# Changing a two-helix minibinder against GrpE

The target was protein GrpE from a Candidatus Methanomethylophilaceae archaeon. None of these binders was made or assayed; all structures and binding effects are predictions.

Target sequence: MTGKSKEKKKDDASKKDEDFEIIEEEKPKVDPLEEMQAKADHYLELALRLQADFDNYRKRKEREIEENKKVASSGIVTELLTIVDDLDRALEHAKEDDDLVVGIKGVRANLMKILENNGLQEIPAEGKFDPNFHEALMAVEGDEDDQIAEVFQKGYTLNGKVIRYSKVKVTKKTA

Starting design: SDKEKILEIMEEGLERLIKLRKKIFKLDDDDDDDDDDEEFENFEKIVSSVIDSFKEIVKLLKQ

Structure prediction before any mutation:
């Protein structure tokens, strides 16, 4: 069974074992302490790898949960914005009535404050048109191109993401 | 009349608010028991408060 020691020329232990069969005590070819250290290092590396895998999995799951919450919250906020639009329509019909206007404006203000506390922000619709935030419905003659002349419908972001574009009239220079 | 039109708008909004509250209950009652119930509980509370305000305005319109 000595043929393997020839294949591993750096491992002379098999050849020396043949020469020492009677005189030398049975020497372990592998130090038990070194073997235990190698196993410990192996299991440490495996543990560190598993910890990294778990941390990556946990972080991915946390992102997935947060994204799902944003989608559901966006739906609720969008429906509440239609309620704000209803209040605005009611105010159009009640603008000459004193006590009713105060009540409706109060409800609208409270709802908007709550929505803003939950991450809603109105998109600024002054100055230059920005297609990332505004939707141009029509154009009118003006001194400069692409300035916002009028806001037809207010737009909003929720936690930095546009959930409704501002619908605006923009200017165009005559040729 | 303007009051009747405003009453119609407010009653339609109230009905939509009540439906929205029921939707929020459905989302909170998901069988997976994930940790988003505090956020939906917040929205349920918000919607319930708006419902109460709408009911008060409707009551005033019907006087």

The 63-residue binder laid two helices, joined by an acidic loop, against a helical face of the target. Its first helix ran from the target's His93 past Asp86 and Glu79 to Ile76, while the second returned from Ser73 past Val107 to Leu100. Each step changed the incumbent, the best design so far. Changed residues always belong to the binder, and their contact partners to the target.

## Step 1: Ile6 to Ser, Ile9 to Tyr, Phe54 to Tyr

Ile6 had rested on Ala90, His93, Ala94 and Leu100, Ile9 on Asp86, Arg89 and Ala90, and Phe54 on Ile83, Leu87 and Val107. For predicted binding, these changes were a long step backward. No reliable placement emerged. Serine may have left a hollow, or the tyrosines may have forced bulk and hydroxyl groups into snug sites.

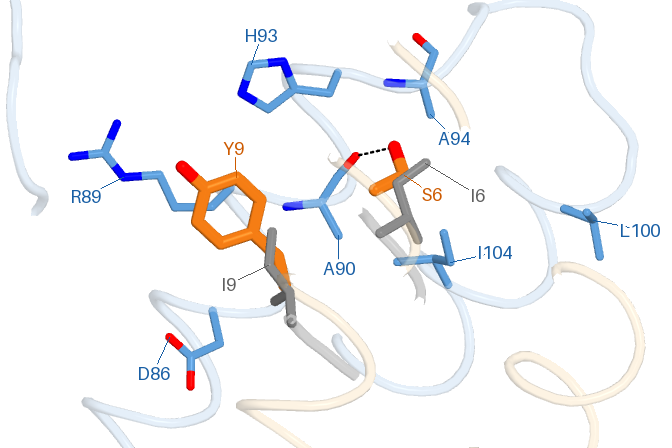
Ile6 to Ser and Ile9 to Tyr near target Asp86, Arg89, Ala90 and His93, with old side chains gray, new ones orange and target residues blue. Throughout, dashed lines are the polar contacts of just the one model drawn; only those that persist from model to model count as bonds in the text.

## Step 2: Ile6 to Gly, Leu61 to Met

Ile6 and Leu61 both touched Leu100, one from each helix. The computed effect on binding was strongly unfavorable. The binder's position became uncertain. Glycine removes the side chain and destabilizes helices, making it a likelier cause than the conservative methionine.

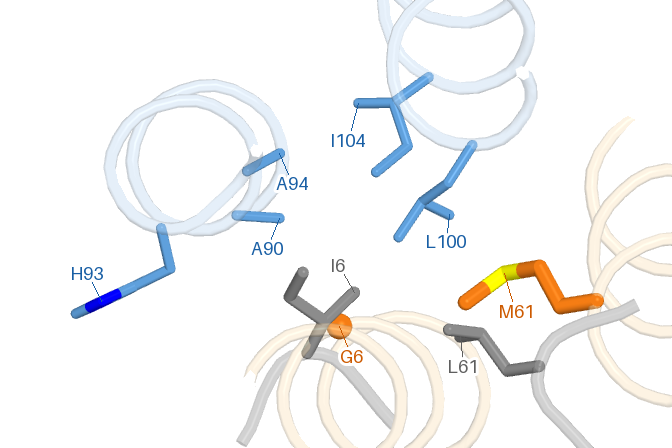
Ile6 to Gly and Leu61 to Met, with target Ala90, His93, Ala94 and Leu100.

## Step 3: Leu20 to Lys, Ile46 to Gln

Leu20 had lain against Glu79 and Leu80, and Ile46 against Ile114. Relative to the incumbent, the pair greatly weakened the predicted association. Lys20 touched Glu79 and Ile83 but left Leu80, while Gln46 still met Ile114. Despite added contacts at Met10 and Ile114, the binder lost its hold on Ala72 and Ser73. Polar groups probably suited these greasy sites poorly.

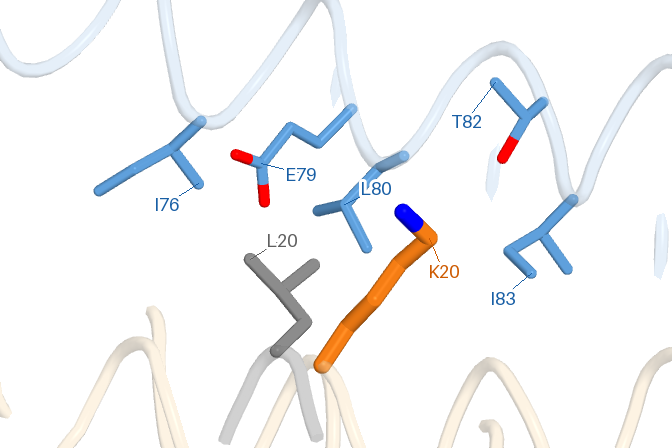
Leu20 to Lys, with target Glu79, Leu80 and Ile83.

## Step 4: Ile9 to Leu, Lys23 to Phe, Ile57 to Leu

Ile9 had spanned Asp86, Arg89 and Ala90, Lys23 had formed a salt bridge with Glu79, and Ile57 had covered Ile104 and Val107. This binder was a much weaker computed hit than the incumbent. Leu9 let go of Asp86, Phe23 found no lasting partner, and Leu57 traded Val107 for Gly103. The missing charge pair and the altered packing could both have contributed.

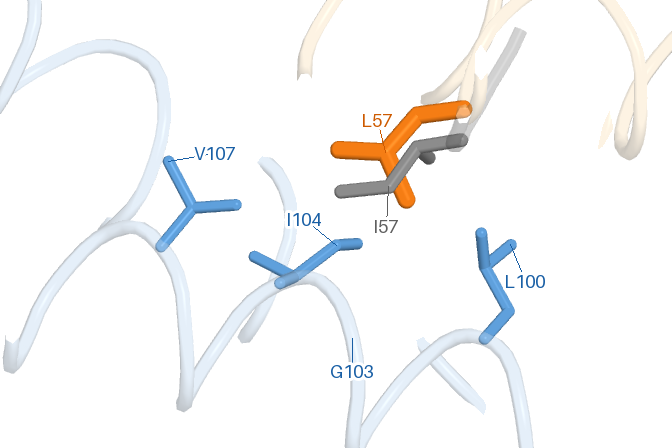
Ile57 to Leu, with target Gly103, Ile104 and Val107.

## Step 5: Lys3 to Arg, Met10 to Leu, Ile24 to Lys

Lys3 had only grazed Asp97, whereas Met10 sat on Leu87 and Ile24 on Ile76. Once these changes were made, the modelled interaction was severely undermined. The complex had no dependable arrangement. A charge facing nonpolar Ile76 was a plausible cause, though leucine may also have fitted position 10 poorly.

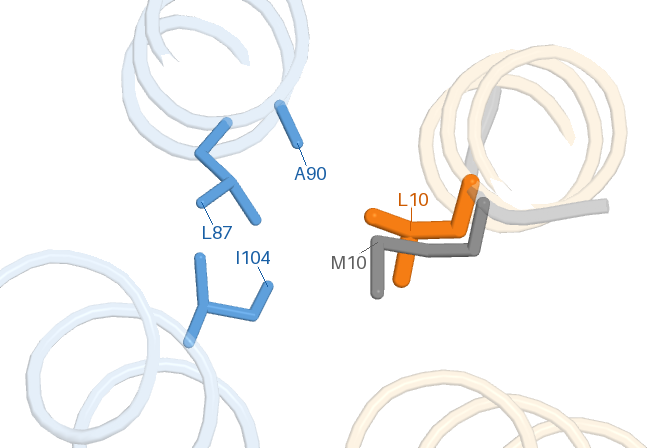
Met10 to Leu, with target Leu87, Ala90 and Ile104.

## Step 6: Ile24 to Val, Asp35 to Glu

Ile24 touched Ile76, while Asp35, in the loop, had no regular partner. In predicted binding, the result fell far behind the incumbent. Val24 still reached Ile76 and Glu35 stayed free, but the hydrogen bond from the binder's Glu39 to Ser73 disappeared. The smaller valine may have loosened this end, although the contacts hardly explain so large a drop.

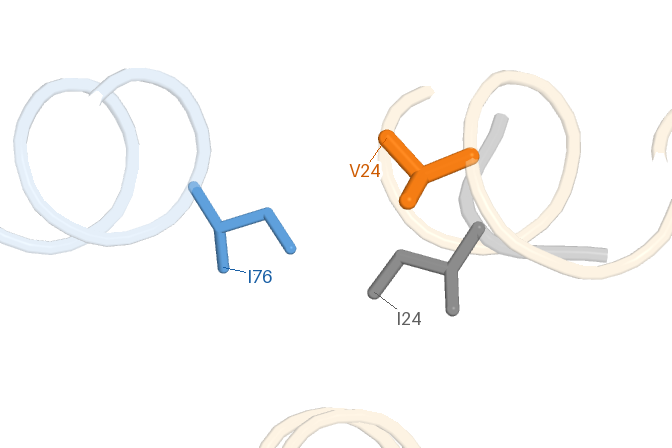
Ile24 to Val, with target Ile76.

## Step 7: Glu41 to Lys, Phe43 to Tyr, Val58 to Ile

Of these, only Phe43 had engaged the target, at Ser73, Ile76 and Val77. The predicted effect on binding was favorable, and all three changes passed into the new incumbent. Tyr43 kept Ile76 and Val77 but left Ser73, and Lys41 and Ile58 made no sustained contact. The binder's Arg16 gained a further hydrogen bond to Thr82. That bond or a steadier binder helix may have helped, but no single change could be credited.

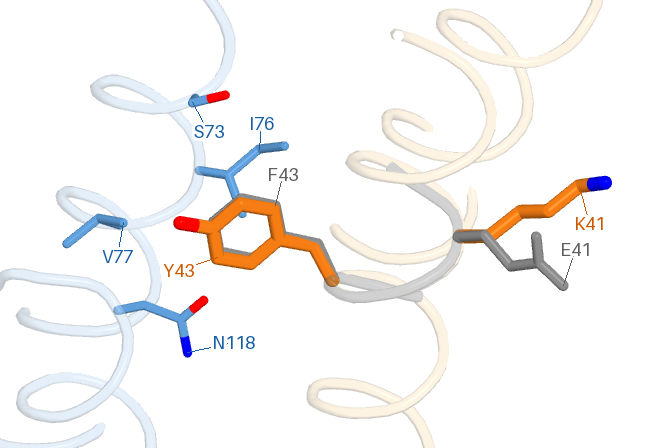
Phe43 to Tyr and Glu41 to Lys, with target Ser73, Ile76, Val77 and Asn118.

## Step 8: Arg16 to Phe, Lys23 to Asn, Glu39 to Asp

Arg16 had hydrogen-bonded to Thr82, leaned on Ile83 and paired with Asp86, though close to the like charge of Arg89. Lys23 had paired with Glu79, and Glu39 had bonded to Ser73. These changes sharply weakened the computed association. Phe16 lay against Glu79, Thr82 and Ile83, Asn23 disengaged, and the shorter Asp39 scarcely reached Ser73. Ring packing apparently could not replace the lost polar links.

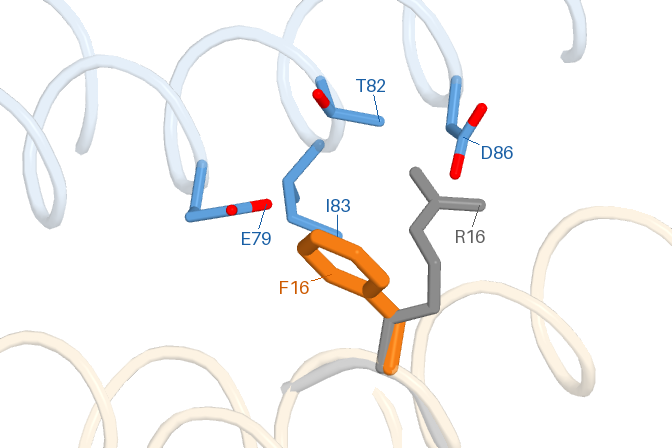
Arg16 to Phe, with target Glu79, Thr82, Ile83 and Asp86.

## Step 9: Ile9 to Val, Arg16 to Ala

Both original residues met Asp86, Ile9 by packing and Arg16 through a salt bridge. The binder with both shortened was a far weaker predicted hit. It could not be placed with confidence. Alanine offers neither charge nor side-chain hydrogen bonds, so the area around Asp86 was probably left poorly matched.

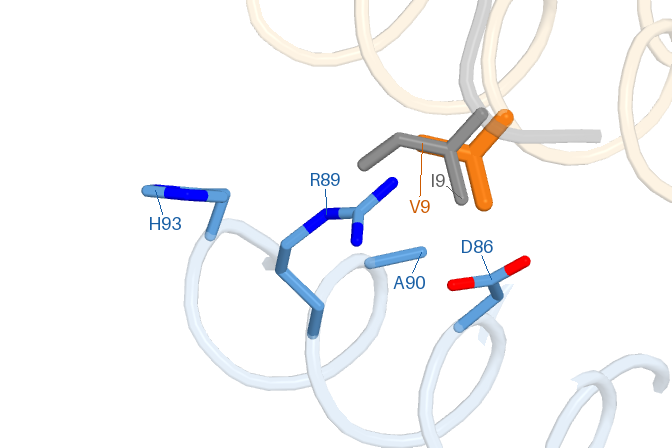
Ile9 to Val, with target Asp86, Arg89, Ala90 and His93.

## Step 10: Gly13 to Phe, Leu20 to Phe

Gly13 had just brushed Ile83 and Asp86, and Leu20 had rested on Glu79 and Leu80. With both rings in place, the modelled interaction was badly undermined. No convincing bound arrangement appeared. Glycine may have marked a close approach between helices, with no room for a ring, although Phe20 could also have crowded the interface.

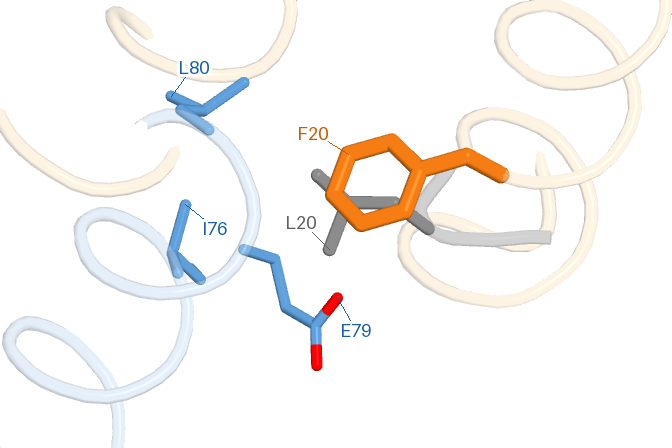
Leu20 to Phe, with target Ile76, Glu79 and Leu80.

## Step 11: Ile9 to Pro, Lys23 to Ser, Asp36 to Glu

Ile9 had touched Asp86, Arg89 and Ala90, Lys23 had paired with Glu79, and Asp36 had lain against Lys69. For computed binding, this was a major step backward. Pro9 lost Asp86, Ser23 had no stable partner, and Glu36 only skimmed Lys69. The binder's Glu12 gained a salt bridge to Arg89 but approached the like-charged Asp86, and Arg16 lost its bonds to Thr82. Proline probably distorted the first helix.

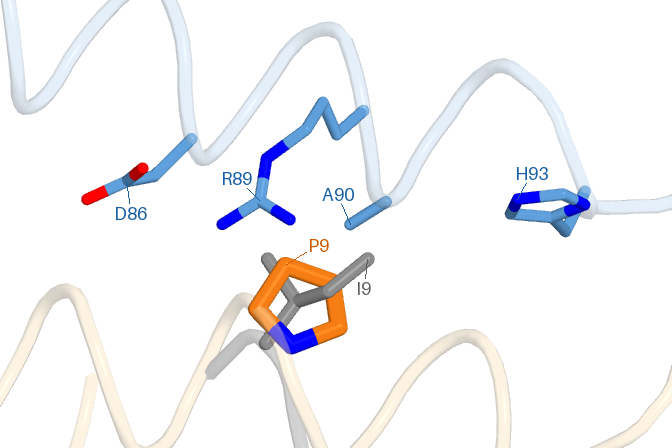
Ile9 to Pro, with target Asp86, Arg89, Ala90 and His93.

## Step 12: Arg16 to Ile, Phe40 to Trp

Arg16 had engaged Thr82, Ile83 and Asp86, while Phe40 covered Ala72 and Ile76. The predicted effect on binding was heavily unfavorable. Trp40 kept the same partners, but Ile16 retained only Ile83. The lost polar interactions at position 16 were the more evident explanation, though tryptophan's bulk was not ruled out.

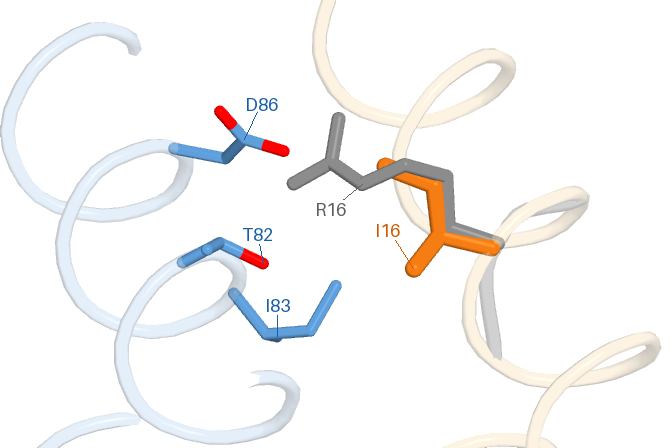
Arg16 to Ile, with target Thr82, Ile83 and Asp86.

## Step 13: Ile9 to Leu, Leu61 to Phe

Ile9 had contacted Asp86, Arg89 and Ala90, and Leu61 had contacted Leu100. Relative to the incumbent, the pair weakened the predicted association. Phe61 added Ile104, and the binder's Met10 and Ile57 also gained contacts, but Leu9 again missed Asp86. Leucine branches farther from the backbone than isoleucine, and its fit may have mattered more than the extra packing.

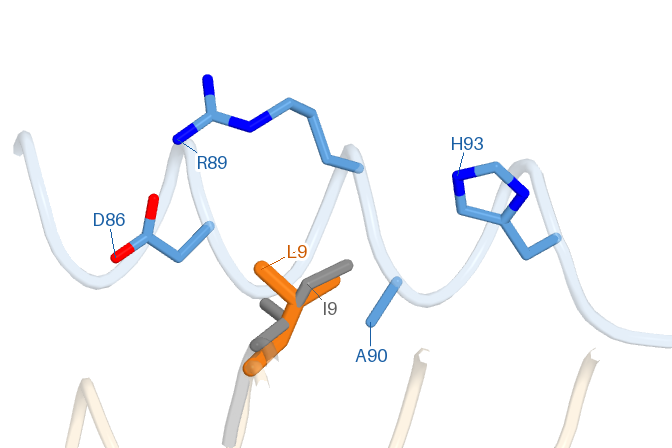
Ile9 to Leu, with target Asp86, Arg89, Ala90 and His93.

## Step 14: Ile6 to Val, Met10 to Phe

In the incumbent, Ile6 sat on Ala90, His93 and Ala94, and Met10 on Leu87. This binder was a stronger predicted hit and became the incumbent, carrying both changes forward. Val6 kept those partners and added Leu100, while Phe10 spanned Leu87, Ala90 and Ile104. The binder's Asp37 gained a salt bridge to Lys69, Ile57 moved from Ile104 to Gly103, and Arg16 released Ile83 and the Thr82 backbone. The ring probably filled a nonpolar hollow, perhaps with valine making room.

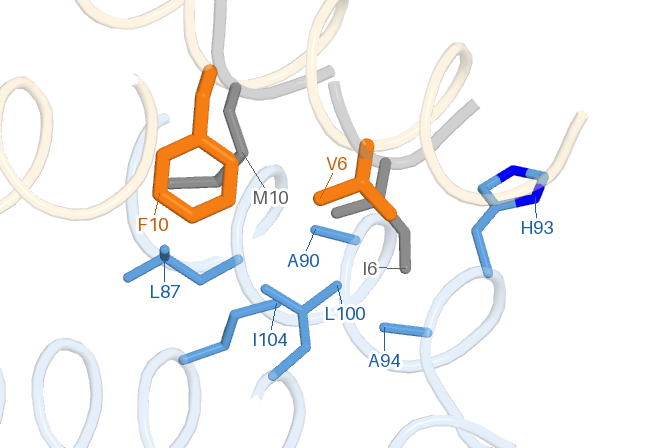
Ile6 to Val and Met10 to Phe, with target Leu87, Ala90, His93, Leu100 and Ile104.

## Step 15: Ile9 to Leu, Asp31 to Tyr, Phe40 to Leu

Ile9 still met Asp86, Arg89 and Ala90, Asp31 lightly touched Lys69, and Phe40 lay over Ala72 and Ile76. Once these changes were made, the computed interaction was undermined. Leu9 lost Asp86 once more, and Leu40 left Ala72 and hardly reached Ile76. Tyr31 found Asn68, but that loop contact seemingly did not repay the thinner packing.

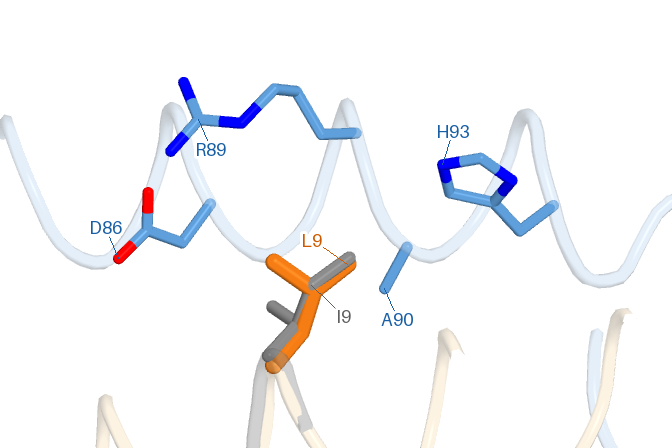
Ile9 to Leu, with target Asp86, Arg89, Ala90 and His93.

## Step 16: Arg16 to Met, Asp37 to Glu, Phe40 to His

Arg16 had bonded to Thr82 and paired with Asp86, Asp37 had paired with Lys69, and Phe40 had covered Ala72 and Ile76. In predicted binding, the result was far below the incumbent. Met16 lay on Glu79 and Ile83 without polar links, and neither Glu37 nor His40 held a contact. Lost charge pairing and nonpolar cover probably compounded each other.

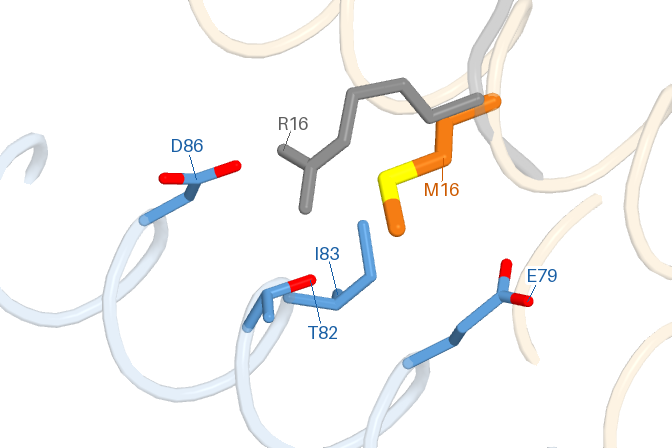
Arg16 to Met, with target Glu79, Thr82, Ile83 and Asp86.

## Step 17: Asp2 to Asn, Arg16 to Lys

Asp2 had only grazed His93, while Arg16 linked to Thr82 and Asp86. The computed effect on binding was about nil, so the incumbent stayed. Asn2 remained marginal. Lys16 lost the Thr82 bond but touched Ile83 and kept the salt bridge to Asp86. Since every uncharged replacement had appeared in a much poorer design, positive charge seemed to be the main need here.

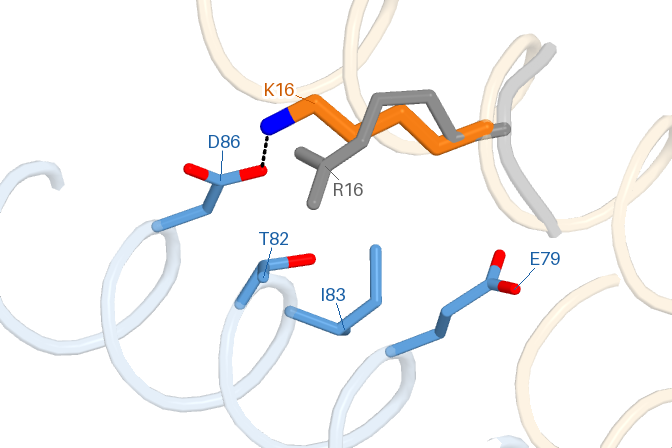
Arg16 to Lys, with target Thr82, Ile83 and Asp86.

## The final design

The best design came from step 14 and ranked far above the start in predicted binding, with a confidently modelled interface. It carried Val6, Phe10, Lys41, Tyr43 and Ile58.

Final design: SDKEKVLEIFEEGLERLIKLRKKIFKLDDDDDDDDDDEEFKNYEKIVSSVIDSFKEIIKLLKQ

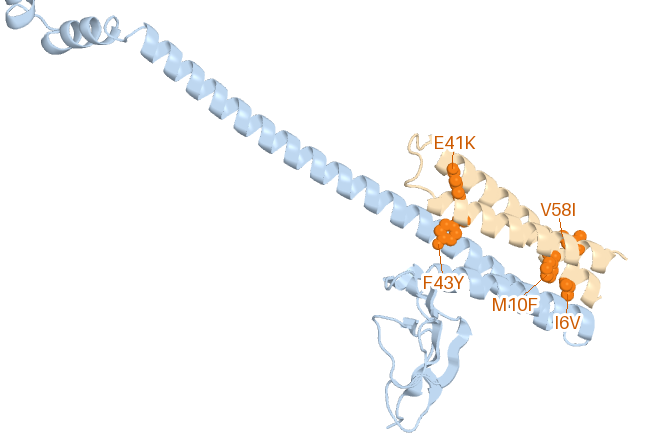
The whole final complex, with the target pale blue, the binder pale orange and side chains that differ from the start as orange spheres.

## What this target wants

Because changes came in groups, preferences at single positions remain inferences. The predictions favor a continuous nonpolar face on the binder. At one end, Val6 and Phe10 covered the target's Leu87, Ala90, Leu100 and Ile104, and isoleucine was preferred at position 9. In the middle, the binder's Leu17, Leu20 and Phe54 met Leu80, Ile83 and Leu87. At the other end, Ile24 and aromatic rings at positions 40 and 43 surrounded the target's Ile76. The binder's Ile46, Val47, Val50, Ile57 and Leu61 completed the face.

Along the rim, the predictions favor arginine or lysine at binder position 16 for the target's Asp86, Lys23 for Glu79, Asp37 for Lys69, and Glu39 for Ser73. They disfavor removing those charges, putting polar or very small residues in the nonpolar face, placing proline in the first helix, and adding rings at positions 13 and 20 together. Even conservative swaps, such as leucine at 9 or valine at 24, appeared only in designs with weaker predicted binding, so shape seems to matter as well as chemistry.